# Reading a nanobody interface with Sm protein F

The site considered here on Sm protein F, a eukaryotic protein, poses a mixed chemical problem. Its strands present backbone groups that can form hydrogen bonds, alongside greasy side chains and negatively charged glutamates. A binder has to repay each group it covers for the water it displaces.

Target sequence: MNRIVNNNQPINPKPFLNSLLGKKVIVKLKWGNRFSGTLISTDDWMNLHLIKTEELIGFDHGEKIGELMIRYNNVMWISKC

Starting nanobody (VHH) sequence: DVQLVESGGGLVQAGGSLRLSCAASGFTVSSSTMYWGRQAPGKGREWVSGIYARGGAIAYAKSVKGRFTISRDNAKNTLYLQMNNLKPEDTALYYCARRESSRSPKAYWGQGTQVTVSS

Co-folded model of the target and the binder:
């Protein structure tokens, strides 16, 4: 599985998220923002902590940012790079 | 239309704290991508912190992580930056910005508020 979609299905995403720890990921939020970065932790509520993060804007590069905390309920999908 | 008015800057000793405010009108802060940037004399603009996706994602530049906290008050339509353990290198004009959309780097920004950190 290379991607999980947060679509309110009864699938527990925690095992997939744990498999991504230490890996570079792409996260799309429900509101359109996309980020690439290294996933360094998750919590029991599946909040995501990314480092070395870059926001992807359009087809070009976006802002280089440091650390990003994401609430899973705002995630549309998360994918392994 | 869209207005962003920063306040709360000033002169502070190293190690001190300031809280910046960005009062917004013409749009809803709670549903917008908002960020703080700064520009020091003789340097280019530096992105500092952002709040994304209705508050579901928050990011900080490495240079300020652990010292600065971005937040917002939806009832007052206001964005905040709490700055602790300030250093002389934090001296800059601080401005807030609203990104036009997730597909565009274009942003609306205010005139800024000066922060000066003395040693």
């Amino acid at each position: 599985m290379n991607r999980i979609v947060n679509n309110n299905q009864p699938i527990n995403p925690k095992p997939f998220l744990n498999s991504l720890l230490g890996k570079k990921v792409i996260v799309k939020l429900k509101w359109g923002n996309r980020f690439s970065g290294t996933l360094i932790s998750t919590d029991d509520w599946m909040n995501l902590h990314l480092i070395k993060t870059e926001e992807l804007i359009g087809f070009d590069h976006g802002e280089k940012i440091g650390e990003l905390m994401i609430r899973y309920n705002n995630v549309m999908w998360i994918s392994k790079c | 239309d869209v207005q962003l008015v920063e306040s709360g800057g000033g002169l502070v000793q190293a190690g001190g704290s300031l809280r910046l405010s960005c009062a917004a009108s013409g749009f809803t802060v709670s549903s917008s991508t908002m960020y703080w940037g700064r520009q020091a004399p003789g340097k280019g603009r530096e992105w500092v912190s952002g709040i994304y996706a209705r508050g579901g994602a928050i990011a900080y530049a490495k240079s300020v992580k652990g010292r600065f906290t971005i937040s917002r008050d939806n009832a007052k339509n206001t964005l905040y930056l709490q700055m602790n353990n300030l250093k002389p290198e934090d001296t800059a004009l601080y401005y807030c910005a609203r990104r036009e959309s997730s597909r565009s780097p274009k942003a609306y920004w205010g005139q800024g508020t000066q922060v000066t950190v003395s040693s």

Nothing here is measured experimentally; structures and binding effects alike are computational predictions. Residues are numbered sequentially along each chain, not by an antibody scheme.

In the starting model, the binder's second complementarity-determining region (CDR2) and the adjoining framework pair backbone to backbone with the target's Gly66 to Arg71 stretch, while CDR3 reaches target Glu55. Each mutant is built from, and compared with, the best design so far, called the parent. All replacements are in the binder.

## The CDR2 strand and the CDR3 loop

Is binding preserved, improved or reduced following p.Ala57Val/p.Arg103Val?

Result: Reduced, in the prediction. In the parent, binder Ala57 rests against target Leu68 and Ile70, while binder Arg103 only grazes Ile57 and Gly58. The mutant cannot be placed reliably, so its contacts are unknown. Branched valine may crowd position 57, but the two replacements cannot be judged separately.

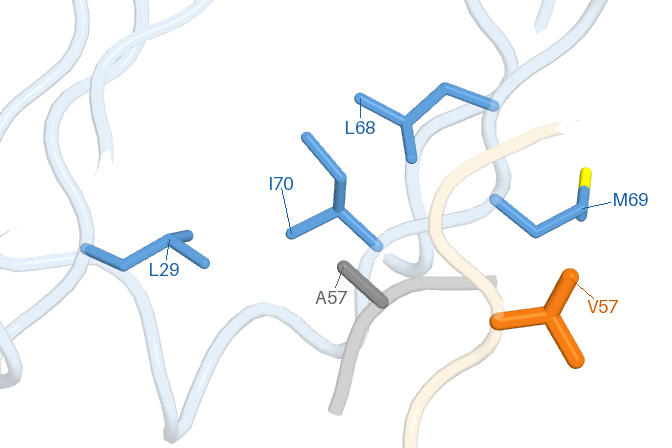
Close-up of p.Ala57Val laid onto the parent's pose, with the old side chain gray, the new one orange, and target Leu29, Leu68, Met69 and Ile70 blue. These views use one predicted model apiece and draw its polar contacts as dashes; some don't hold up in repeat predictions, and the text doesn't count them.

Is p.Ile58Leu/p.Arg99Thr/p.Ser104Gly harmful or helpful?

Result: Harmful, the model suggests. The parent's Ile58 shares a backbone hydrogen bond with target Met69, its Arg99 forms a salt bridge with Glu55, and its Ser104 brushes Ile57. No dependable complex emerges for the mutant. Short, neutral threonine cannot make that salt bridge, which is one plausible cause.

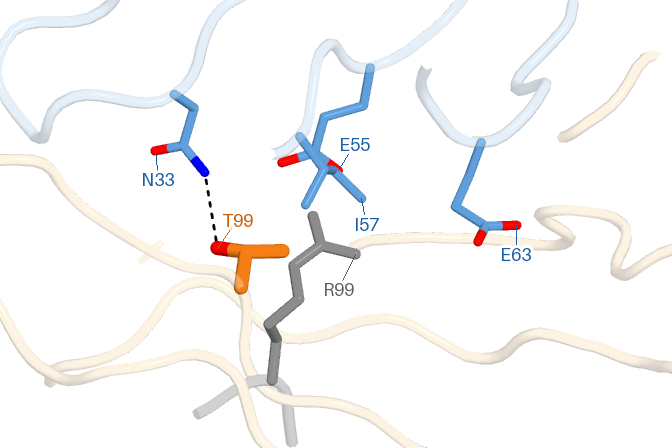
The p.Arg99Thr replacement beside target Asn33, Glu55, Ile57 and Glu63.

Would you call p.Tyr52Val a gain or a loss for binding?

Result: A predicted loss. Binder Tyr52 lies against target Asn33, Phe35, Glu55 and Leu68, and with valine the binder's placement becomes uncertain. Valine is hydrophobic too, but probably lacks the reach to cover what the ring covers.

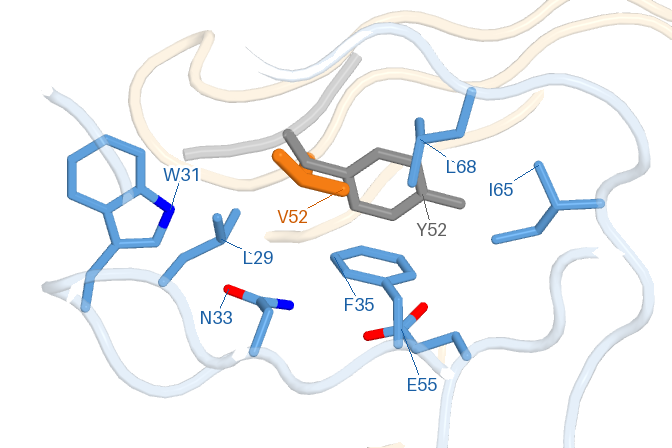
The p.Tyr52Val replacement among target Asn33, Phe35, Glu55 and Leu68.

Does p.Gly56Trp preserve, improve or reduce binding?

Result: Predicted binding is reduced. Binder Gly56 makes a backbone hydrogen bond with target Arg71, whereas the mutant has no trustworthy docked structure. Glycine allows close approach and unusual backbone angles, and bulky tryptophan may interfere with either.

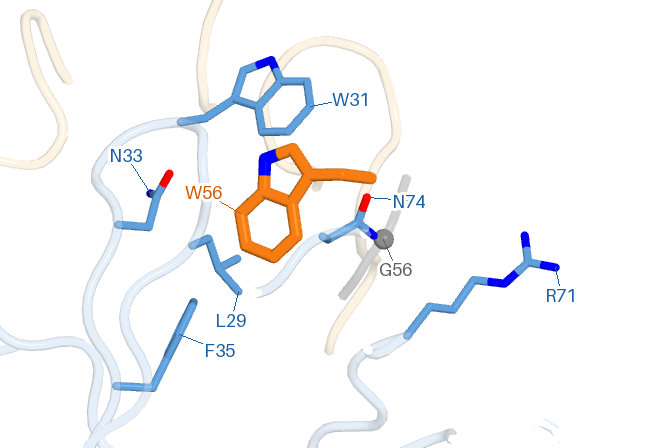
The p.Gly56Trp replacement near target Trp31, Arg71 and Asn74.

## Positions in CDR1 and CDR3

Is p.Ser30Arg/p.Ser102Pro harmful or helpful?

Result: Helpful, by the prediction, and this mutant becomes the parent. Binder position 30 has no consistent contact before or after. At 102, serine only skims the target, whereas proline settles against target Gly32 and Asn33. Elsewhere, binder Tyr35 and Tyr52 gain hydrogen bonds to target Glu55, and binder Pro105 meets target Ile57. Proline may stiffen CDR3 in a useful shape, though this pair alone cannot assign the credit.

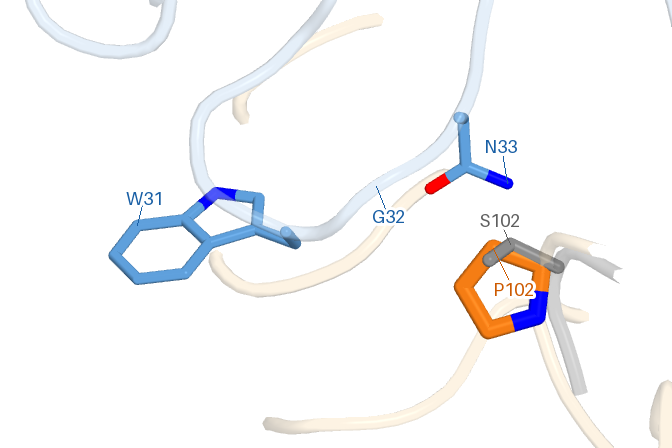
The p.Ser102Pro replacement beside target Trp31, Gly32 and Asn33.

In your view, is p.Ala107Arg a gain or a loss?

Result: A computed gain, and it is carried forward. Binder Ala107 makes no lasting contact, but arginine reaches target Glu63 and forms a salt bridge. The charge pairing apparently outweighs the loss of the hydrogen bond between binder Tyr35 and target Glu55.

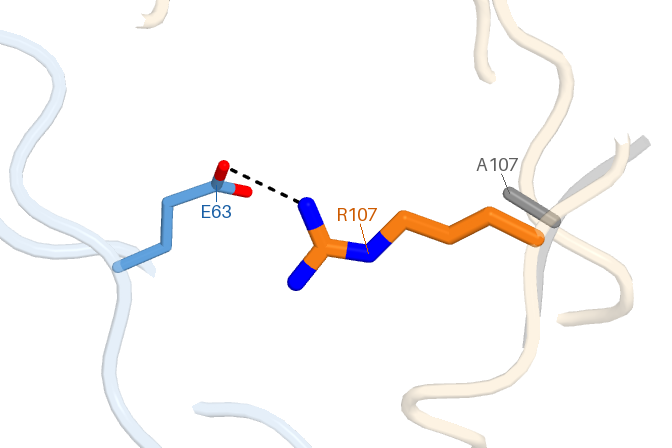
The p.Ala107Arg replacement with target Glu63.

## CDR2 and the target's aromatic residues

Is binding preserved, improved or reduced following p.Tyr52Leu/p.Ala57Ser/p.Ile58Thr?

Result: Greatly reduced, in the model. The parent's Tyr52 contacts target Phe35 and hydrogen-bonds to Glu55, its Ala57 touches Ile70, and its Ile58 pairs with the Met69 backbone. The mutant's arrangement is unresolved. Leucine lacks tyrosine's ring and hydroxyl, and serine brings polarity to a greasy spot, so several costs may add up.

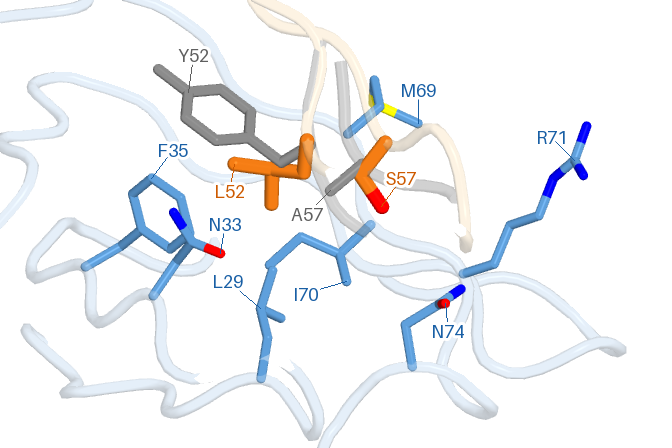
The p.Tyr52Leu/p.Ala57Ser replacements laid onto the parent's pose, near target Asn33, Phe35 and Ile70.

Does p.Arg54Leu/p.Gly55Leu harm or help?

Result: It is predicted to do considerable harm. Binder Arg54 leans on target Trp31, while binder Gly55 has no regular partner. The mutant finds no convincing fit. Glycine may be needed for the CDR2 turn, or leucine may suit Trp31 poorly; the contacts do not settle it.

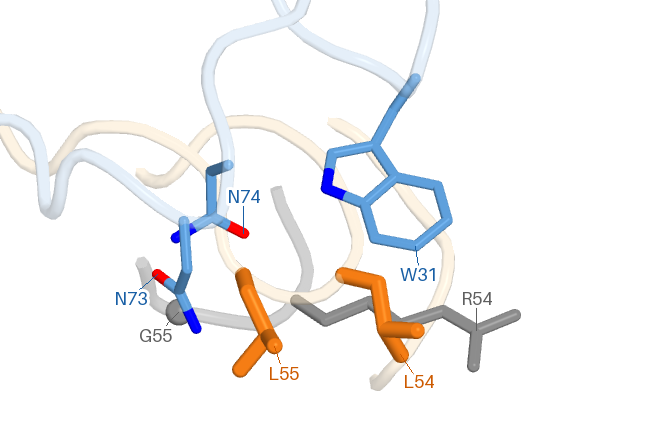
The p.Arg54Leu/p.Gly55Leu replacements overlaid on the parent's pose, with target Trp31, Asn73 and Asn74.

## The surface beneath CDR3

Would you expect a gain or a loss from p.Arg103Tyr/p.Pro105Tyr/p.Arg107Asn?

Result: A modelled loss. Binder position 103 trades a backbone hydrogen bond with target Gly58 for contact with Gly32. Binder Tyr105 keeps proline's contacts with target Ile57 and His61 and adds a hydrogen bond to the Ile57 backbone, but binder Asn107 gives up the Glu63 salt bridge. Binder Ala57 also picks up target Leu68, while binder Arg99 stops resting on Ile57. The new contacts seem not to repay those lost.

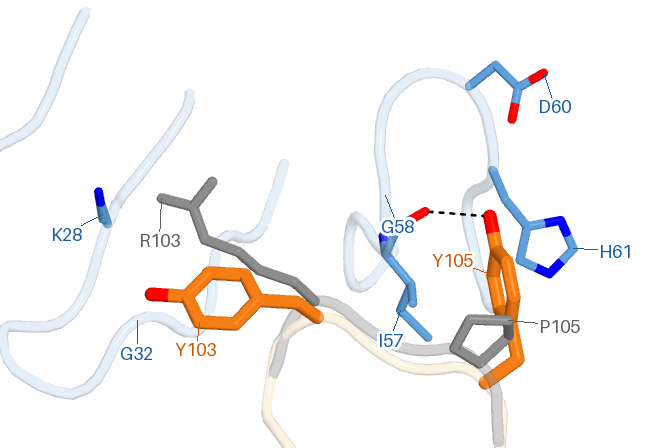
The p.Arg103Tyr/p.Pro105Tyr replacements near target Gly32, Ile57, Gly58 and His61.

Is binding preserved, improved or reduced following p.Arg99Trp?

Result: Sharply reduced, as computed. Binder Arg99 both pairs with the charge of target Glu55 and lies against Ile57. With tryptophan, no reliable complex is obtained. Its rigid ring offers hydrophobic surface but no positive charge, and probably fits poorly where a flexible arginine lies.

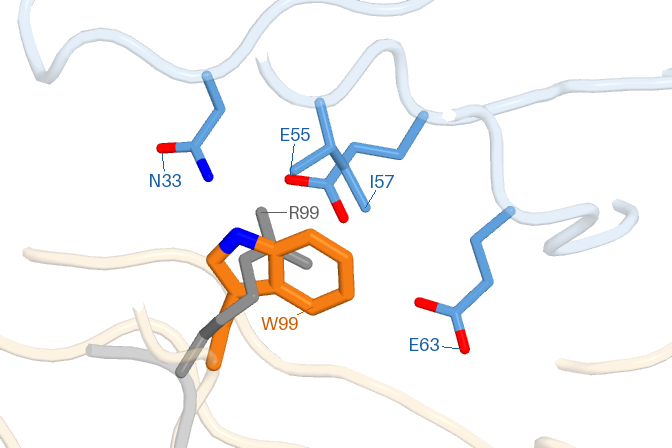
The p.Arg99Trp replacement laid onto the parent's pose, beside target Glu55, Ile57 and Glu63.

Is p.Pro102Ser, which restores the starting residue, harmful or helpful?

Result: Harmful, according to the prediction. Serine still touches target Gly32 and Asn33. However, binder Trp47 loses contact with target Glu63 and binder Pro105 with Ile57, although binder Ala57 gains Leu68. This lone replacement shows that proline contributes in its own right, perhaps by shaping the loop.

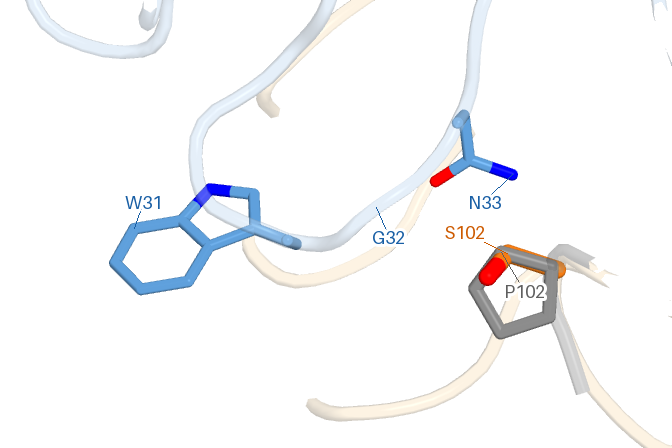
The p.Pro102Ser replacement beside target Trp31, Gly32 and Asn33.

## The paired strands and their surroundings

Is p.Tyr35Asp/p.Tyr52Asn/p.Ile58Val a gain or a loss, in your view?

Result: A large predicted loss. In the parent, binder Tyr35 lightly touches target Glu63, binder Tyr52 engages Phe35 and Glu55, and binder Ile58 bonds to the Met69 backbone. The mutant's contacts cannot be established. Aspartate may be repelled by the nearby glutamates, and asparagine removes the aromatic surface at 52.

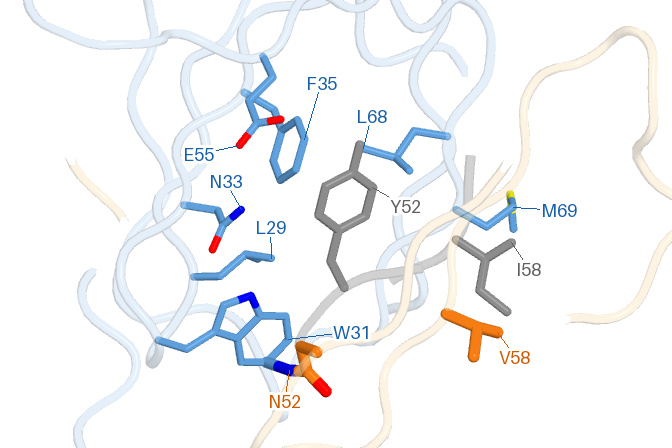
The p.Tyr52Asn/p.Ile58Val replacements with target Phe35, Glu55, Leu68 and Met69.

Does p.Gly56Glu/p.Arg99Leu/p.Arg107His preserve, improve or reduce binding?

Result: Modelled binding falls steeply. The parent's Gly56 bonds to the backbone of target Arg71, and its Arg99 and Arg107 bridge to Glu55 and Glu63 respectively. The mutant has no well-defined position on the target. Removing both arginines likely forfeits those charge pairs, since histidine is mostly neutral, and glutamate may crowd position 56.

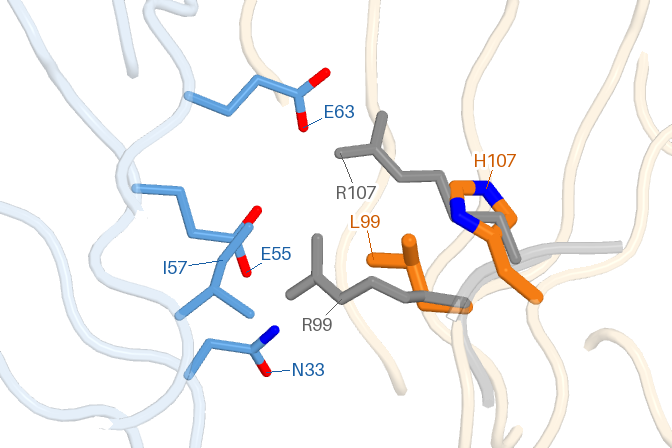
The p.Arg99Leu/p.Arg107His replacements overlaid on the parent's pose, near target Glu55, Ile57 and Glu63.

Is p.Ala57Phe/p.Ala59Asn harmful or helpful?

Result: Very harmful, the model suggests. Binder Ala57 faces target Ile70, and binder Ala59 faces Ile65 and Leu68. The mutant cannot be docked with any certainty. Both replacements add bulk, which could push the paired backbones apart.

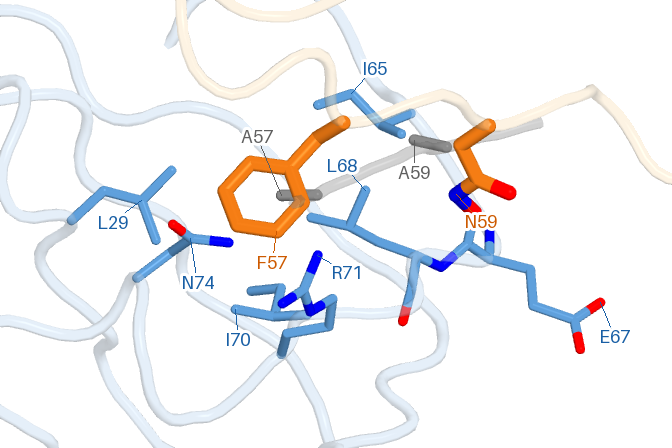
The p.Ala57Phe/p.Ala59Asn replacements beside target Ile65, Leu68 and Ile70.

Would you call p.Arg54Glu/p.Ile58Leu/p.Ala59Ser a gain or a loss?

Result: A predicted gain, and all three replacements pass into the parent. Binder Glu54 rests on target Trp31 as arginine does, and binder Leu58 retains the backbone bond with Met69. Binder Ser59 keeps alanine's contact with target Ile65 but not with Leu68. These contacts do not explain the improvement. They do suggest that p.Ile58Leu is tolerated, so the earlier loss involving it more likely comes from its companions.

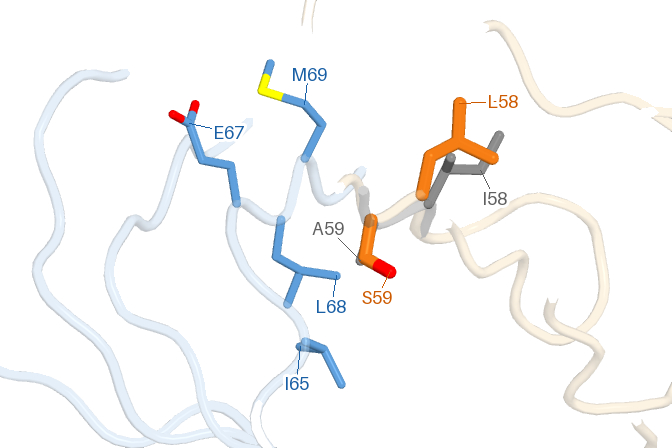
The p.Ile58Leu/p.Ala59Ser replacements with target Ile65, Glu67, Leu68 and Met69.

Is binding preserved, improved or reduced following p.Arg99Asn/p.Pro102Asn/p.Pro105Met?

Result: Greatly reduced, in the prediction. The parent's Arg99 now bridges target Glu55 and Glu63 while touching Ile57. Its Pro102 meets target Gly32 and Asn33, and its Pro105 meets His61. No credible bound structure emerges for the mutant, plausibly because CDR3 loses charge and rigidity together.

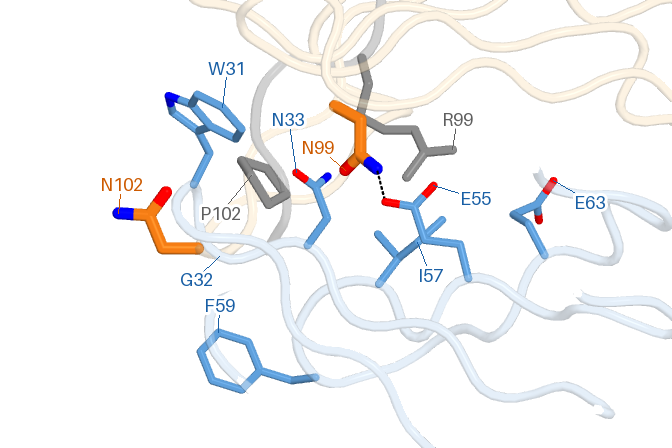
The p.Arg99Asn/p.Pro102Asn replacements near target Gly32, Asn33, Glu55 and Glu63.

## The whole interface

The best design of the series carries p.Ser30Arg/p.Arg54Glu/p.Ile58Leu/p.Ala59Ser/p.Ser102Pro/p.Ala107Arg. It ranks far above the start in the predictions, and its interface is modelled with confidence.

Final sequence: DVQLVESGGGLVQAGGSLRLSCAASGFTVRSSTMYWGRQAPGKGREWVSGIYAEGGALSYAKSVKGRFTISRDNAKNTLYLQMNNLKPEDTALYYCARRESPRSPKRYWGQGTQVTVSS

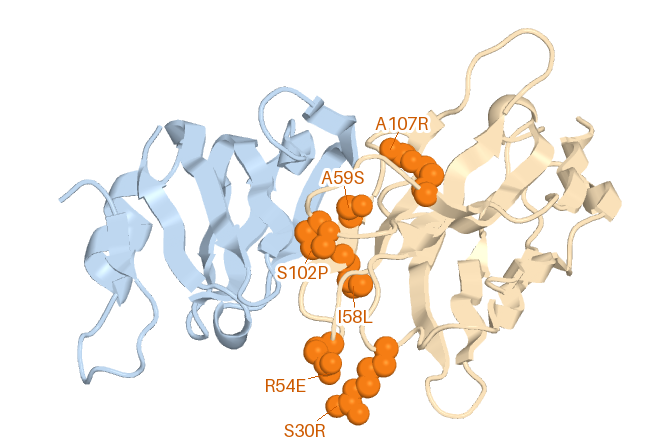
The final complex, with the target pale blue, the binder pale orange, and side chains that differ from the start as orange spheres.

The predictions favor a binder that pairs closely with the target's backbone, through binder Gly56, Leu58 and Tyr60 opposite target Arg71, Met69 and Glu67. Small residues appear to suit this stretch: glycine at 56, alanine at 57, and serine or alanine at 59. Tyrosine is favored at binder position 52, offering a ring to target Phe35 and a hydrogen bond to Glu55. Binder Ala53 and Glu54 cover target Trp31, while the framework contributes Trp47 against target Glu63 and Ile65, and Lys65 paired with target Glu67.

In CDR3, the predictions favor arginines at 99 and 107 to meet target Glu55 and Glu63, and proline at 102 against target Gly32 and Asn33. They argue against adding bulk where the strands meet, removing the ring at 52, loosening the loop at 102, or exchanging those arginines for neutral side chains.